Scientist: The target is a cell wall hydrolase from Herbiconiux daphne.

Target sequence: MAYIYLLLSMALTIYDEAGGQGTQAMSFVADTVINRVHNPRFPNTVDGVIYQRGQFAWTSKYRHKSTEDLNHAKQIMIRRKERHQSPIIWIQAIDIASKSLAHDYTPKTHELYFSTKTIKAHSYSYKHHSKHKR

Starting minibinder: MPKKLKVTVKIPKDKVKDDVIIVVSVIGKDGTKQYRAKVIELSELEDEVEVELEYQNGILDNIEKVEVEVYSLNFLGAKLSKLKGKAKYELLD

Here is the predicted structure of the unmutated complex.
Amino acid sequence: MAYIYLLLSMALTIYDEAGGQGTQAMSFVADTVINRVHNPRFPNTVDGVIYQRGQFAWTSKYRHKSTEDLNHAKQIMIRRKERHQSPIIWIQAIDIASKSLAHDYTPKTHELYFSTKTIKAHSYSYKHHSKHKR
Amino acid sequence: MPKKLKVTVKIPKDKVKDDVIIVVSVIGKDGTKQYRAKVIELSELEDEVEVELEYQNGILDNIEKVEVEVYSLNFLGAKLSKLKGKAKYELLD
Repeated sequence: MAYIYLLLSMALTIYDEAGGQGTQAMSFVADTVINRVHNPRFPNTVDGVIYQRGQFAWTSKYRHKSTEDLNHAKQIMIRRKERHQSPIIWIQAIDIASKSLAHDYTPKTHELYFSTKTIKAHSYSYKHHSKHKR
Repeated sequence: MPKKLKVTVKIPKDKVKDDVIIVVSVIGKDGTKQYRAKVIELSELEDEVEVELEYQNGILDNIEKVEVEVYSLNFLGAKLSKLKGKAKYELLD
């Protein structure tokens, strides 16, 4: 499989699930995908995890996984979010995707699942995730 | 032991209509591969661009091959085009 297809698939997943929530939340989504790849209860490839039926909402319209469909999905997501988001969010999604797809990447988190609540918990700075009492 | 690769890529700027994705793959002599990518915004694009990419686990000590691919999202993402260009690289500390 061509790397660019995999890169765009991961970046779109990150962008759709956590775009605009900060790079820690975006990395948490990427880590969850990678954790699934290494867990025997899930598909053992990144594209298998991303396109697993019912897992990532953006994939429901793009079952054929062509690069044309990925470009169209990117434009739809950007239009919905760009009203109040910098183009930097897409650049961040690509950067995080490229790092997470490295053969030797070690996830920082170990979750196999996420929700709006857990993404939001990662969306704040280290002060919201600190173990210190205030 | 070098952990960074500096890649210089010549891009035909007059043929680019959108942001550019530069993918740099390092293939080690043991068959392992590490991929890195950078996005260059159209507004910052020049005919020659320079990117620095960090690699892990000493792969840069045992390079078999470096591959550079350049992609552009022409016509606002109507298609992804692989651009033909020339690239060179050097190892950094």

All structures and binding outcomes here are computer predictions rather than measurements.

What does A78G do in the binder?

Colleague: Predicted affinity increases. This loop position only grazes target E68 with either residue, but binder Y35 gains target L101 and the backbone of binder A37 hydrogen-bonds to target S98, while binder I21 loses target I4. Glycine's flexibility may let the binder settle differently. The edit is kept.

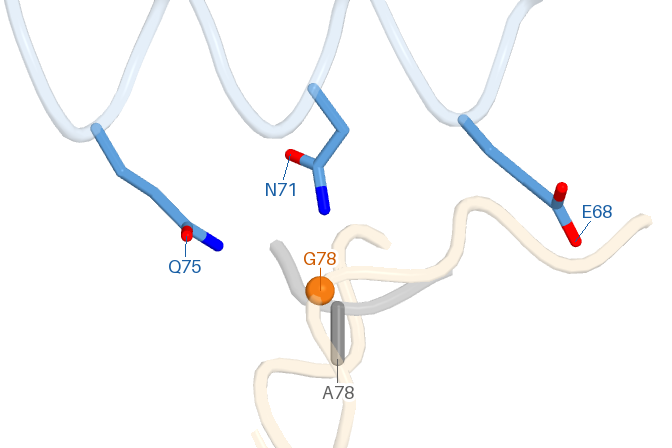
A78G near target E68, N71 and Q75, with the old side chain gray, the new one orange and target residues blue. In every panel, a dashed line is a polar contact in that particular model; only those that persist from model to model count as bonds in the text.

Scientist: And L73T, on strand 5?

Colleague: Predicted affinity holds steady. Leucine brushes target N71, K74 and W90, whereas threonine hydrogen-bonds to N71. Binder D18 also gains a salt bridge to target K74, but these polar gains bring no clear benefit, so leucine stays.

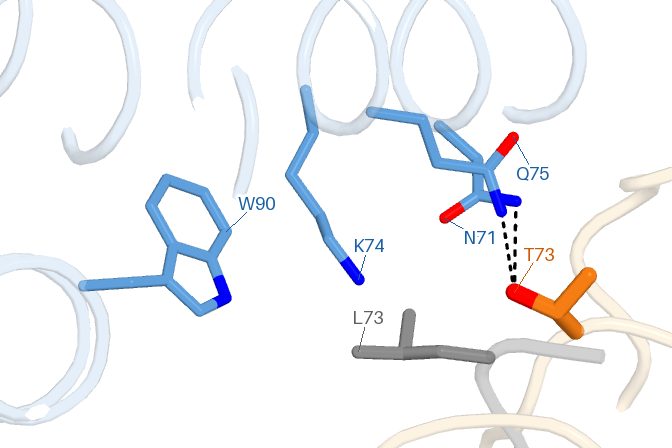
L73T with target N71, K74 and W90.

Scientist: What about A37L/K79T?

Colleague: Predicted affinity decreases sharply, and no reliable pose emerges. Previously, binder A37 on strand 3 made its backbone hydrogen bond to target S98, and binder K79, in a loop, formed a salt bridge with target E68. Crowding or the lost charge could be responsible.

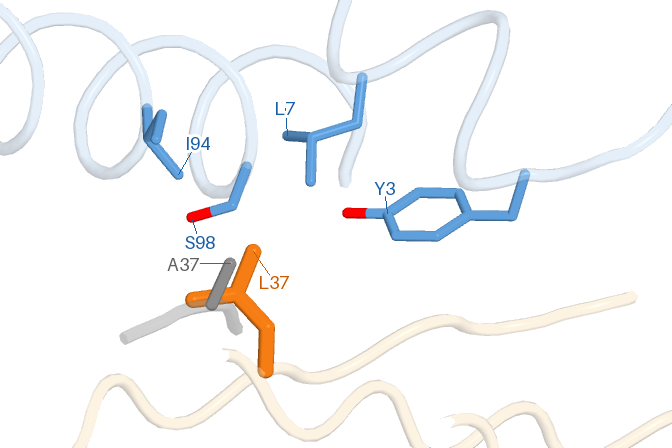
A37L with target Y3, L7, I94 and S98.

Scientist: Suppose the only edit is K79F.

Colleague: That is expected to reduce affinity greatly, again leaving the pose uncertain. Phenylalanine cannot pair with target E68 as lysine does. Both replacements remove the positive charge, which suggests it matters here.

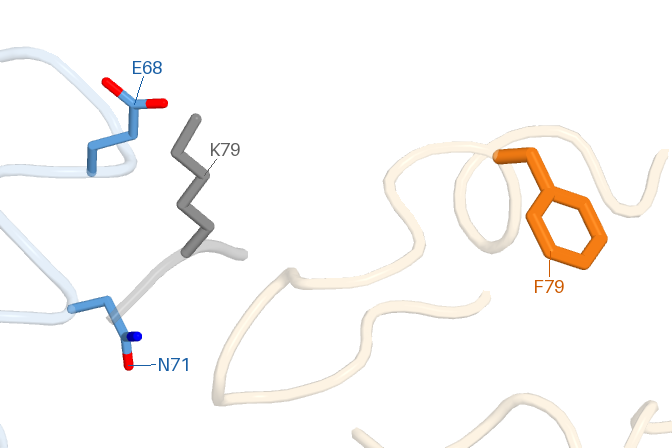
K79F laid onto the earlier pose, beside target E68 and N71.

Scientist: How does N57H fare?

Colleague: Predicted affinity decreases. The loop asparagine hydrogen-bonds to target D104, which histidine hardly reaches. Binder K33 also loses its backbone pairing with target H103, and binder Y35 loses target L101, so this edge of the interface seems to loosen.

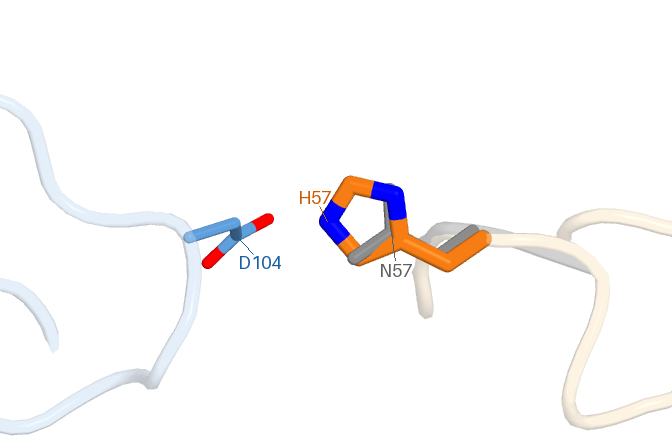
N57H near target D104, with the old binder laid onto the new pose.

Scientist: What happens with Y35L, on strand 3?

Colleague: Predicted affinity decreases steeply, with no dependable placement for the binder. Tyrosine rests against target Y3, L101 and A102. A branched aliphatic side chain may be a poor substitute for its flat ring.

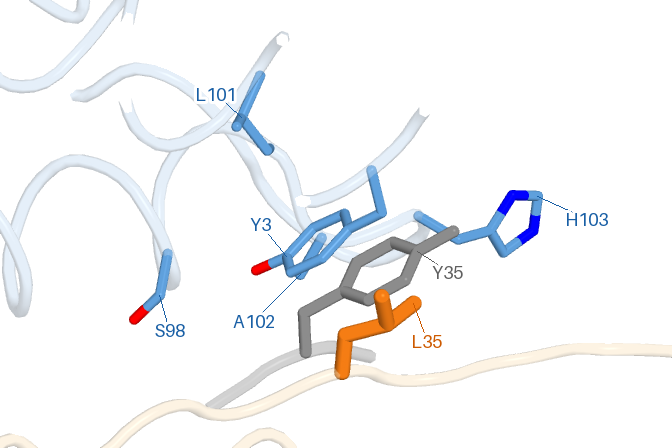
Y35L with target Y3, L101 and A102.

Scientist: And Y35I/N74Q?

Colleague: The pair is expected to reduce affinity. Isoleucine retains only target Y3, and binder Q74, in a loop, skims target N71 where asparagine had no stable partner. Binder V39 gains target W90, but hydrogen bonds to target H103 and D104 disappear. The edits' separate effects are unknown, and neither is kept.

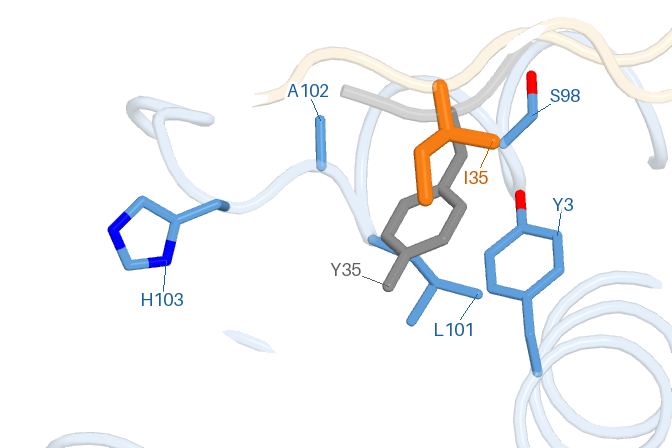
Y35I with target Y3, L101 and A102.

Scientist: What about Y35H?

Colleague: It is expected to enhance affinity. Histidine also retains only target Y3, and the same hydrogen bonds disappear. The binder shifts, however, so its D18 forms a salt bridge with target K74 and its I21 regains target I4. A compact ring may suit Y3 while permitting that move. The best design so far now carries A78G/Y35H.

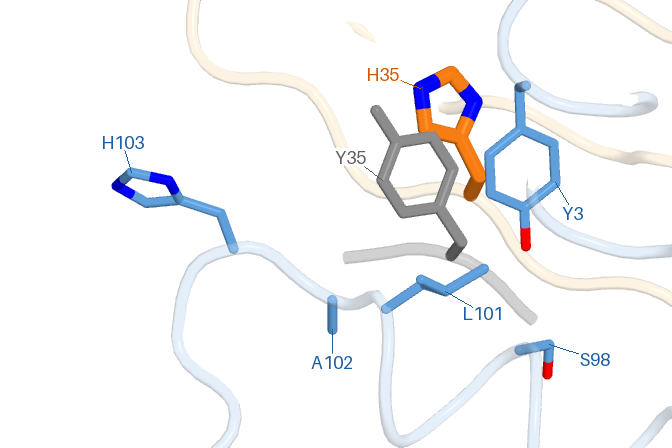
Y35H with target Y3, L101 and A102.

Scientist: What does F75L do in its loop?

Colleague: Predicted affinity decreases. Phenylalanine has no consistent target contact, and leucine just grazes target I78. The pose moves, bringing binder L80 against target L8 but breaking the bridge between binder D18 and target K74. The effect may be indirect, through loop shape.

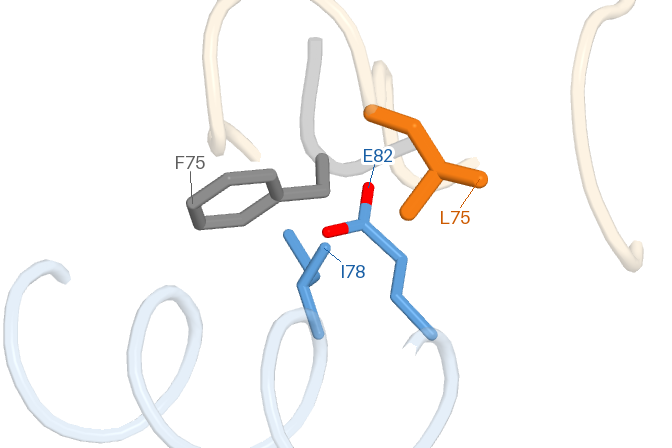
F75L near target I78 and E82, with the old binder laid onto the new pose.

Scientist: And Y71M, on strand 5?

Colleague: Predicted affinity decreases substantially. Both side chains lie against target I4, so the contacts don't explain it. Tyrosine's particular shape or hydroxyl may matter.

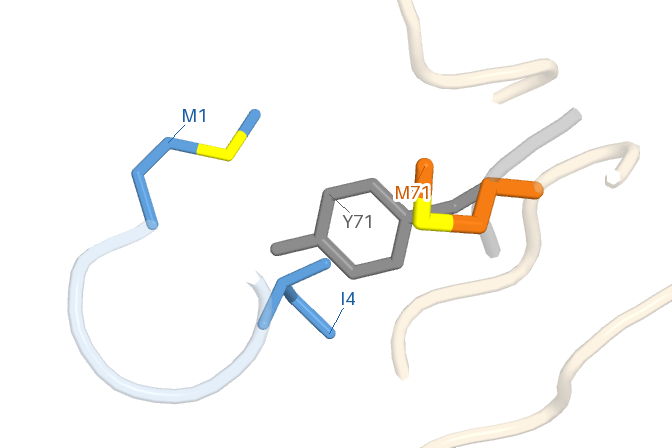
Y71M with target M1 and I4.

Scientist: How about L73F/L76K?

Colleague: Predicted affinity is essentially unchanged. Phenylalanine keeps leucine's current packing with target L8, N71 and K74, but loses W90 and a backbone hydrogen bond to N71. Binder loop position 76 has no lasting contact either way. The pose shifts without apparent benefit, and the pair is dropped.

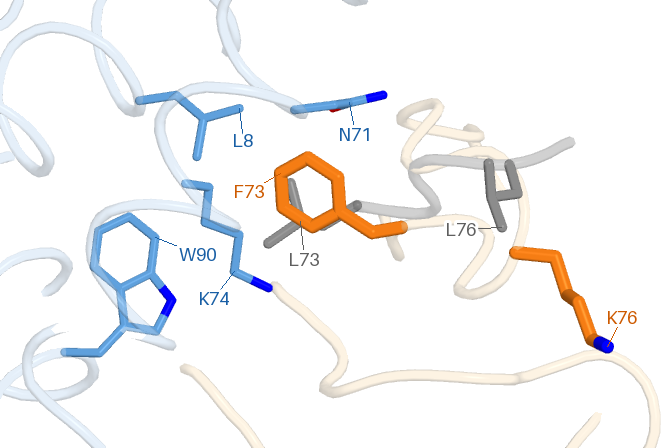
L73F/L76K with target L8, N71, K74 and W90.

Scientist: What comes of I21N/Y71F?

Colleague: They are expected to reduce affinity severely, and the pose becomes unreliable. Binder I21, on strand 2, and Y71 both cover target I4. Asparagine puts a polar group into that hydrophobic patch and phenylalanine removes a hydroxyl; either could contribute.

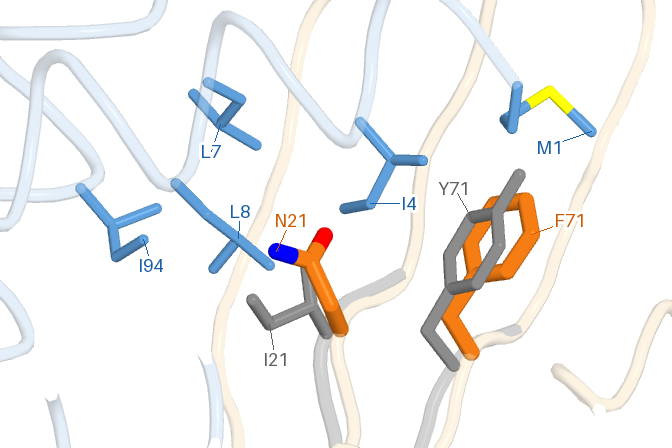
I21N/Y71F laid onto the earlier pose, near target I4, L7 and L8.

Scientist: And I21L/F75L?

Colleague: Predicted affinity decreases. Binder residue 21 trades target I4 for L7, while 75 stays off the target. In the shifted pose, binder Q56 meets target D104, but the bridge to target K74 breaks. F75L alone shows a similar decline, so I21L need not be the cause.

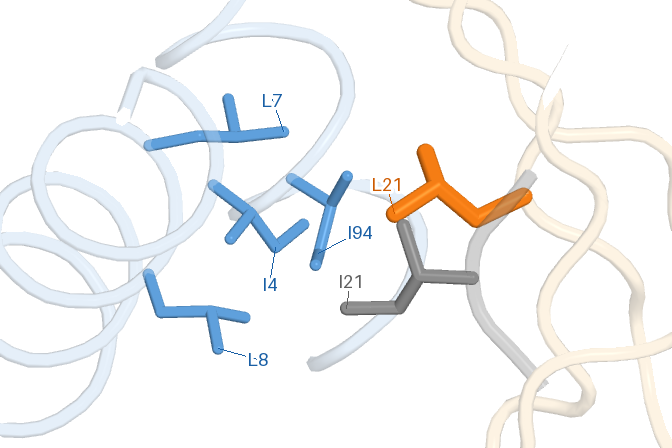
I21L with target I4, L7 and L8.

Scientist: What about D19M/Q34D?

Colleague: Predicted affinity increases greatly. On strand 2, residue 19 gives up a salt bridge to target K74 and packs against target I91, a natural hydrophobic partner for methionine. On strand 3, residue 34 goes from no stable contact to lying against target H103 and hydrogen-bonding to its backbone.

Scientist: Doesn't that aspartate approach a like charge?

Colleague: Yes, target D104, but the pose shifts and binder R36 forms a salt bridge with D104, perhaps easing the repulsion. Binder T32 gains target H103, and binder A37 regains its bond to target S98, though binder D18 and N57 lose their polar links. Neither edit can take sole credit, and both join the best design so far.

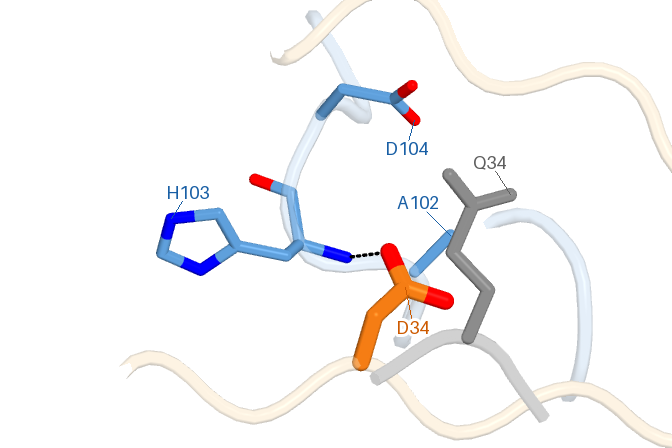
Q34D with target A102, H103 and D104.

Scientist: How does A37I/N57H compare?

Colleague: It is expected to reduce affinity. Isoleucine adds target Y3 and I94 to alanine's L7 contact, but loses the backbone hydrogen bond to target S98. Histidine scarcely meets target D104, where asparagine packed on both H103 and D104. Bulk may displace strand 3, though N57H was already unfavorable alone.

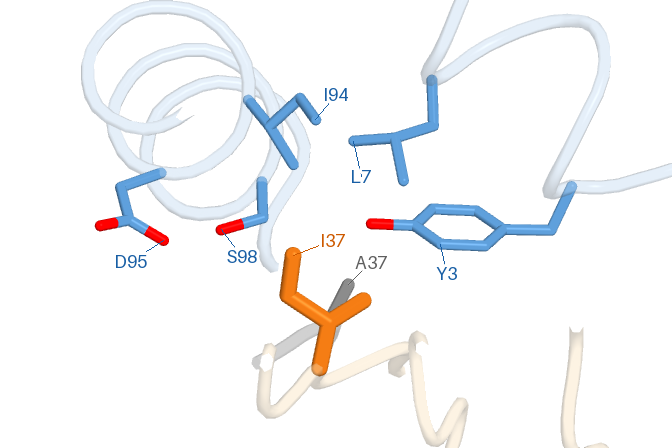
A37I with target Y3, L7, I94 and S98.

Scientist: And G77P, in the loop?

Colleague: Predicted affinity stays about level. Glycine's backbone hydrogen bond to target Q75 gives way to a light touch, while binder L76 gains packing on that glutamine, possibly compensating. Glycine is retained.

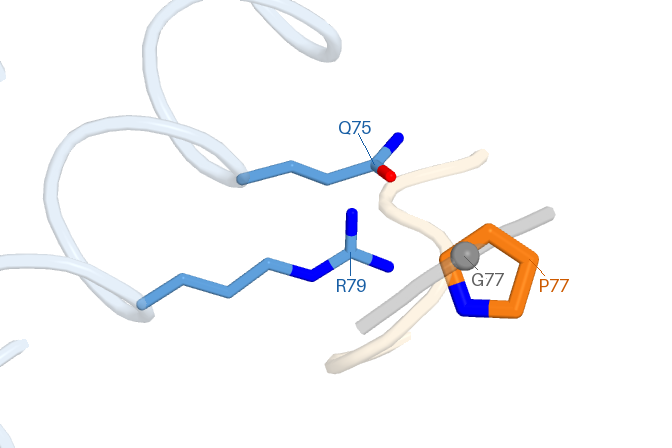
G77P with target Q75 and R79.

Scientist: What does R36E/Y71W do?

Colleague: Predicted affinity decreases sharply. Reversing the charge on strand 3 removes the salt bridge to target D104, and binder T32 and A37 lose their packing on target H103 and L7. Tryptophan still meets target I4. Repulsion is plausible, but the larger ring may also contribute.

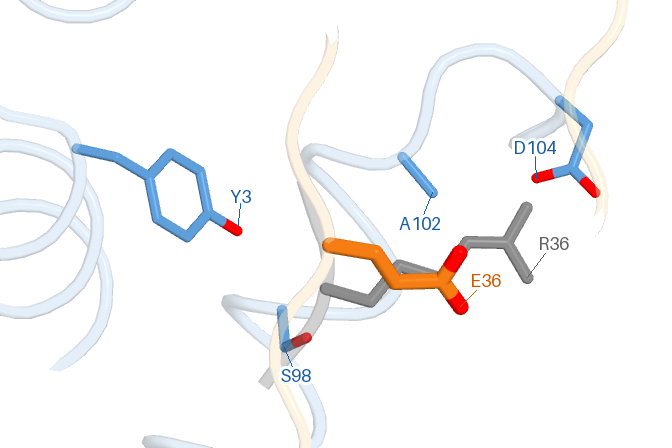
R36E with target Y3, S98, A102 and D104.

Scientist: What about L73P?

Colleague: That is expected to reduce affinity. Leucine now packs on target W90, whereas proline only brushes target N71, although binder M19 picks up W90. Threonine and phenylalanine were tolerated here earlier, so proline's constraint on the strand's backbone is a likely cause.

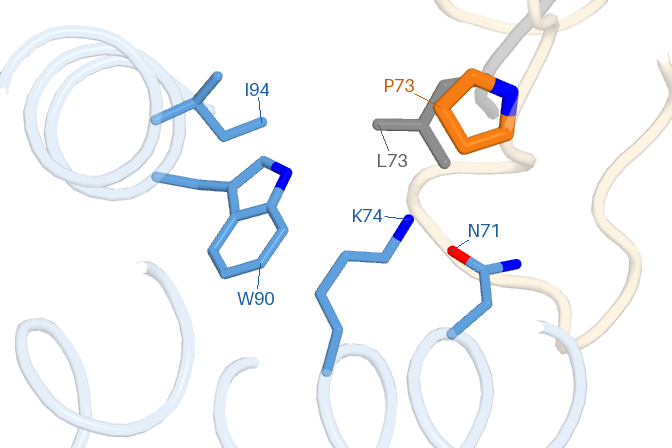
L73P with target N71, K74 and W90.

Scientist: And H35W/R36Y?

Colleague: Predicted affinity decreases heavily, with no trustworthy pose. Histidine sat against target Y3 and arginine paired with target D104. Tryptophan may crowd the first site, and tyrosine cannot make the salt bridge.

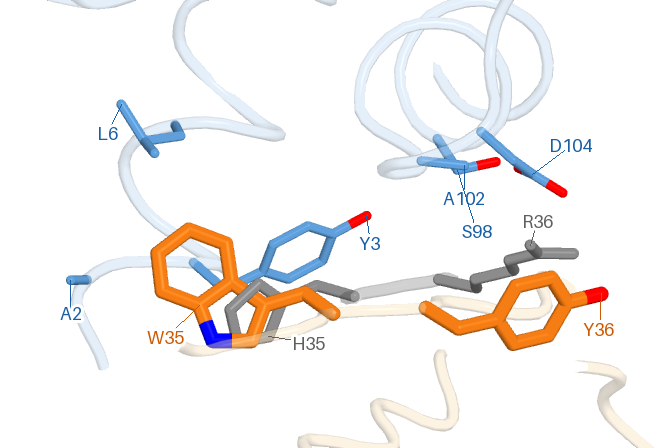
H35W/R36Y with target Y3, A102 and D104.

Scientist: Which design is best overall?

Colleague: The one carrying D19M/Q34D/Y35H/A78G. Its predicted affinity is far above the starting design's, and its interface is modelled with confidence.

Final sequence: MPKKLKVTVKIPKDKVKDMVIIVVSVIGKDGTKDHRAKVIELSELEDEVEVELEYQNGILDNIEKVEVEVYSLNFLGGKLSKLKGKAKYELLD

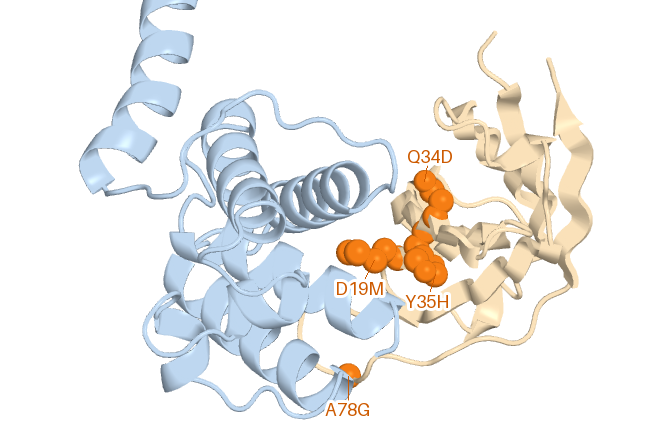
The final complex, with the target pale blue, the binder pale orange and side chains that differ from the start as orange spheres.

Scientist: So what does this target want from a binder?

Colleague: The predictions favor hydrophobic cover for its helices: binder I21 and Y71 on target I4, binder V23 and the compact H35 ring on target Y3, binder M19 and V39 on target I91, and a small A37 against target L7, its backbone bonded to S98.

The target's H103 and D104 loop suits polar partners, namely binder D34, N57 and a positive R36. At the other edge, the binder's loop from 74 to 78, ending in two glycines, offers backbone hydrogen bonds to target N71, K74 and Q75, while binder F75 ends up among target I78, P87 and W90.

On the binder, the predictions argue against losing lysine at 79 or tyrosine at 71, and against branched aliphatics at 35, histidine at 57, proline at 73 and leucine at 75. Polarity at 21, bulk at 37 and losing the positive charge at 36 also look unfavorable, though those appear only in paired edits.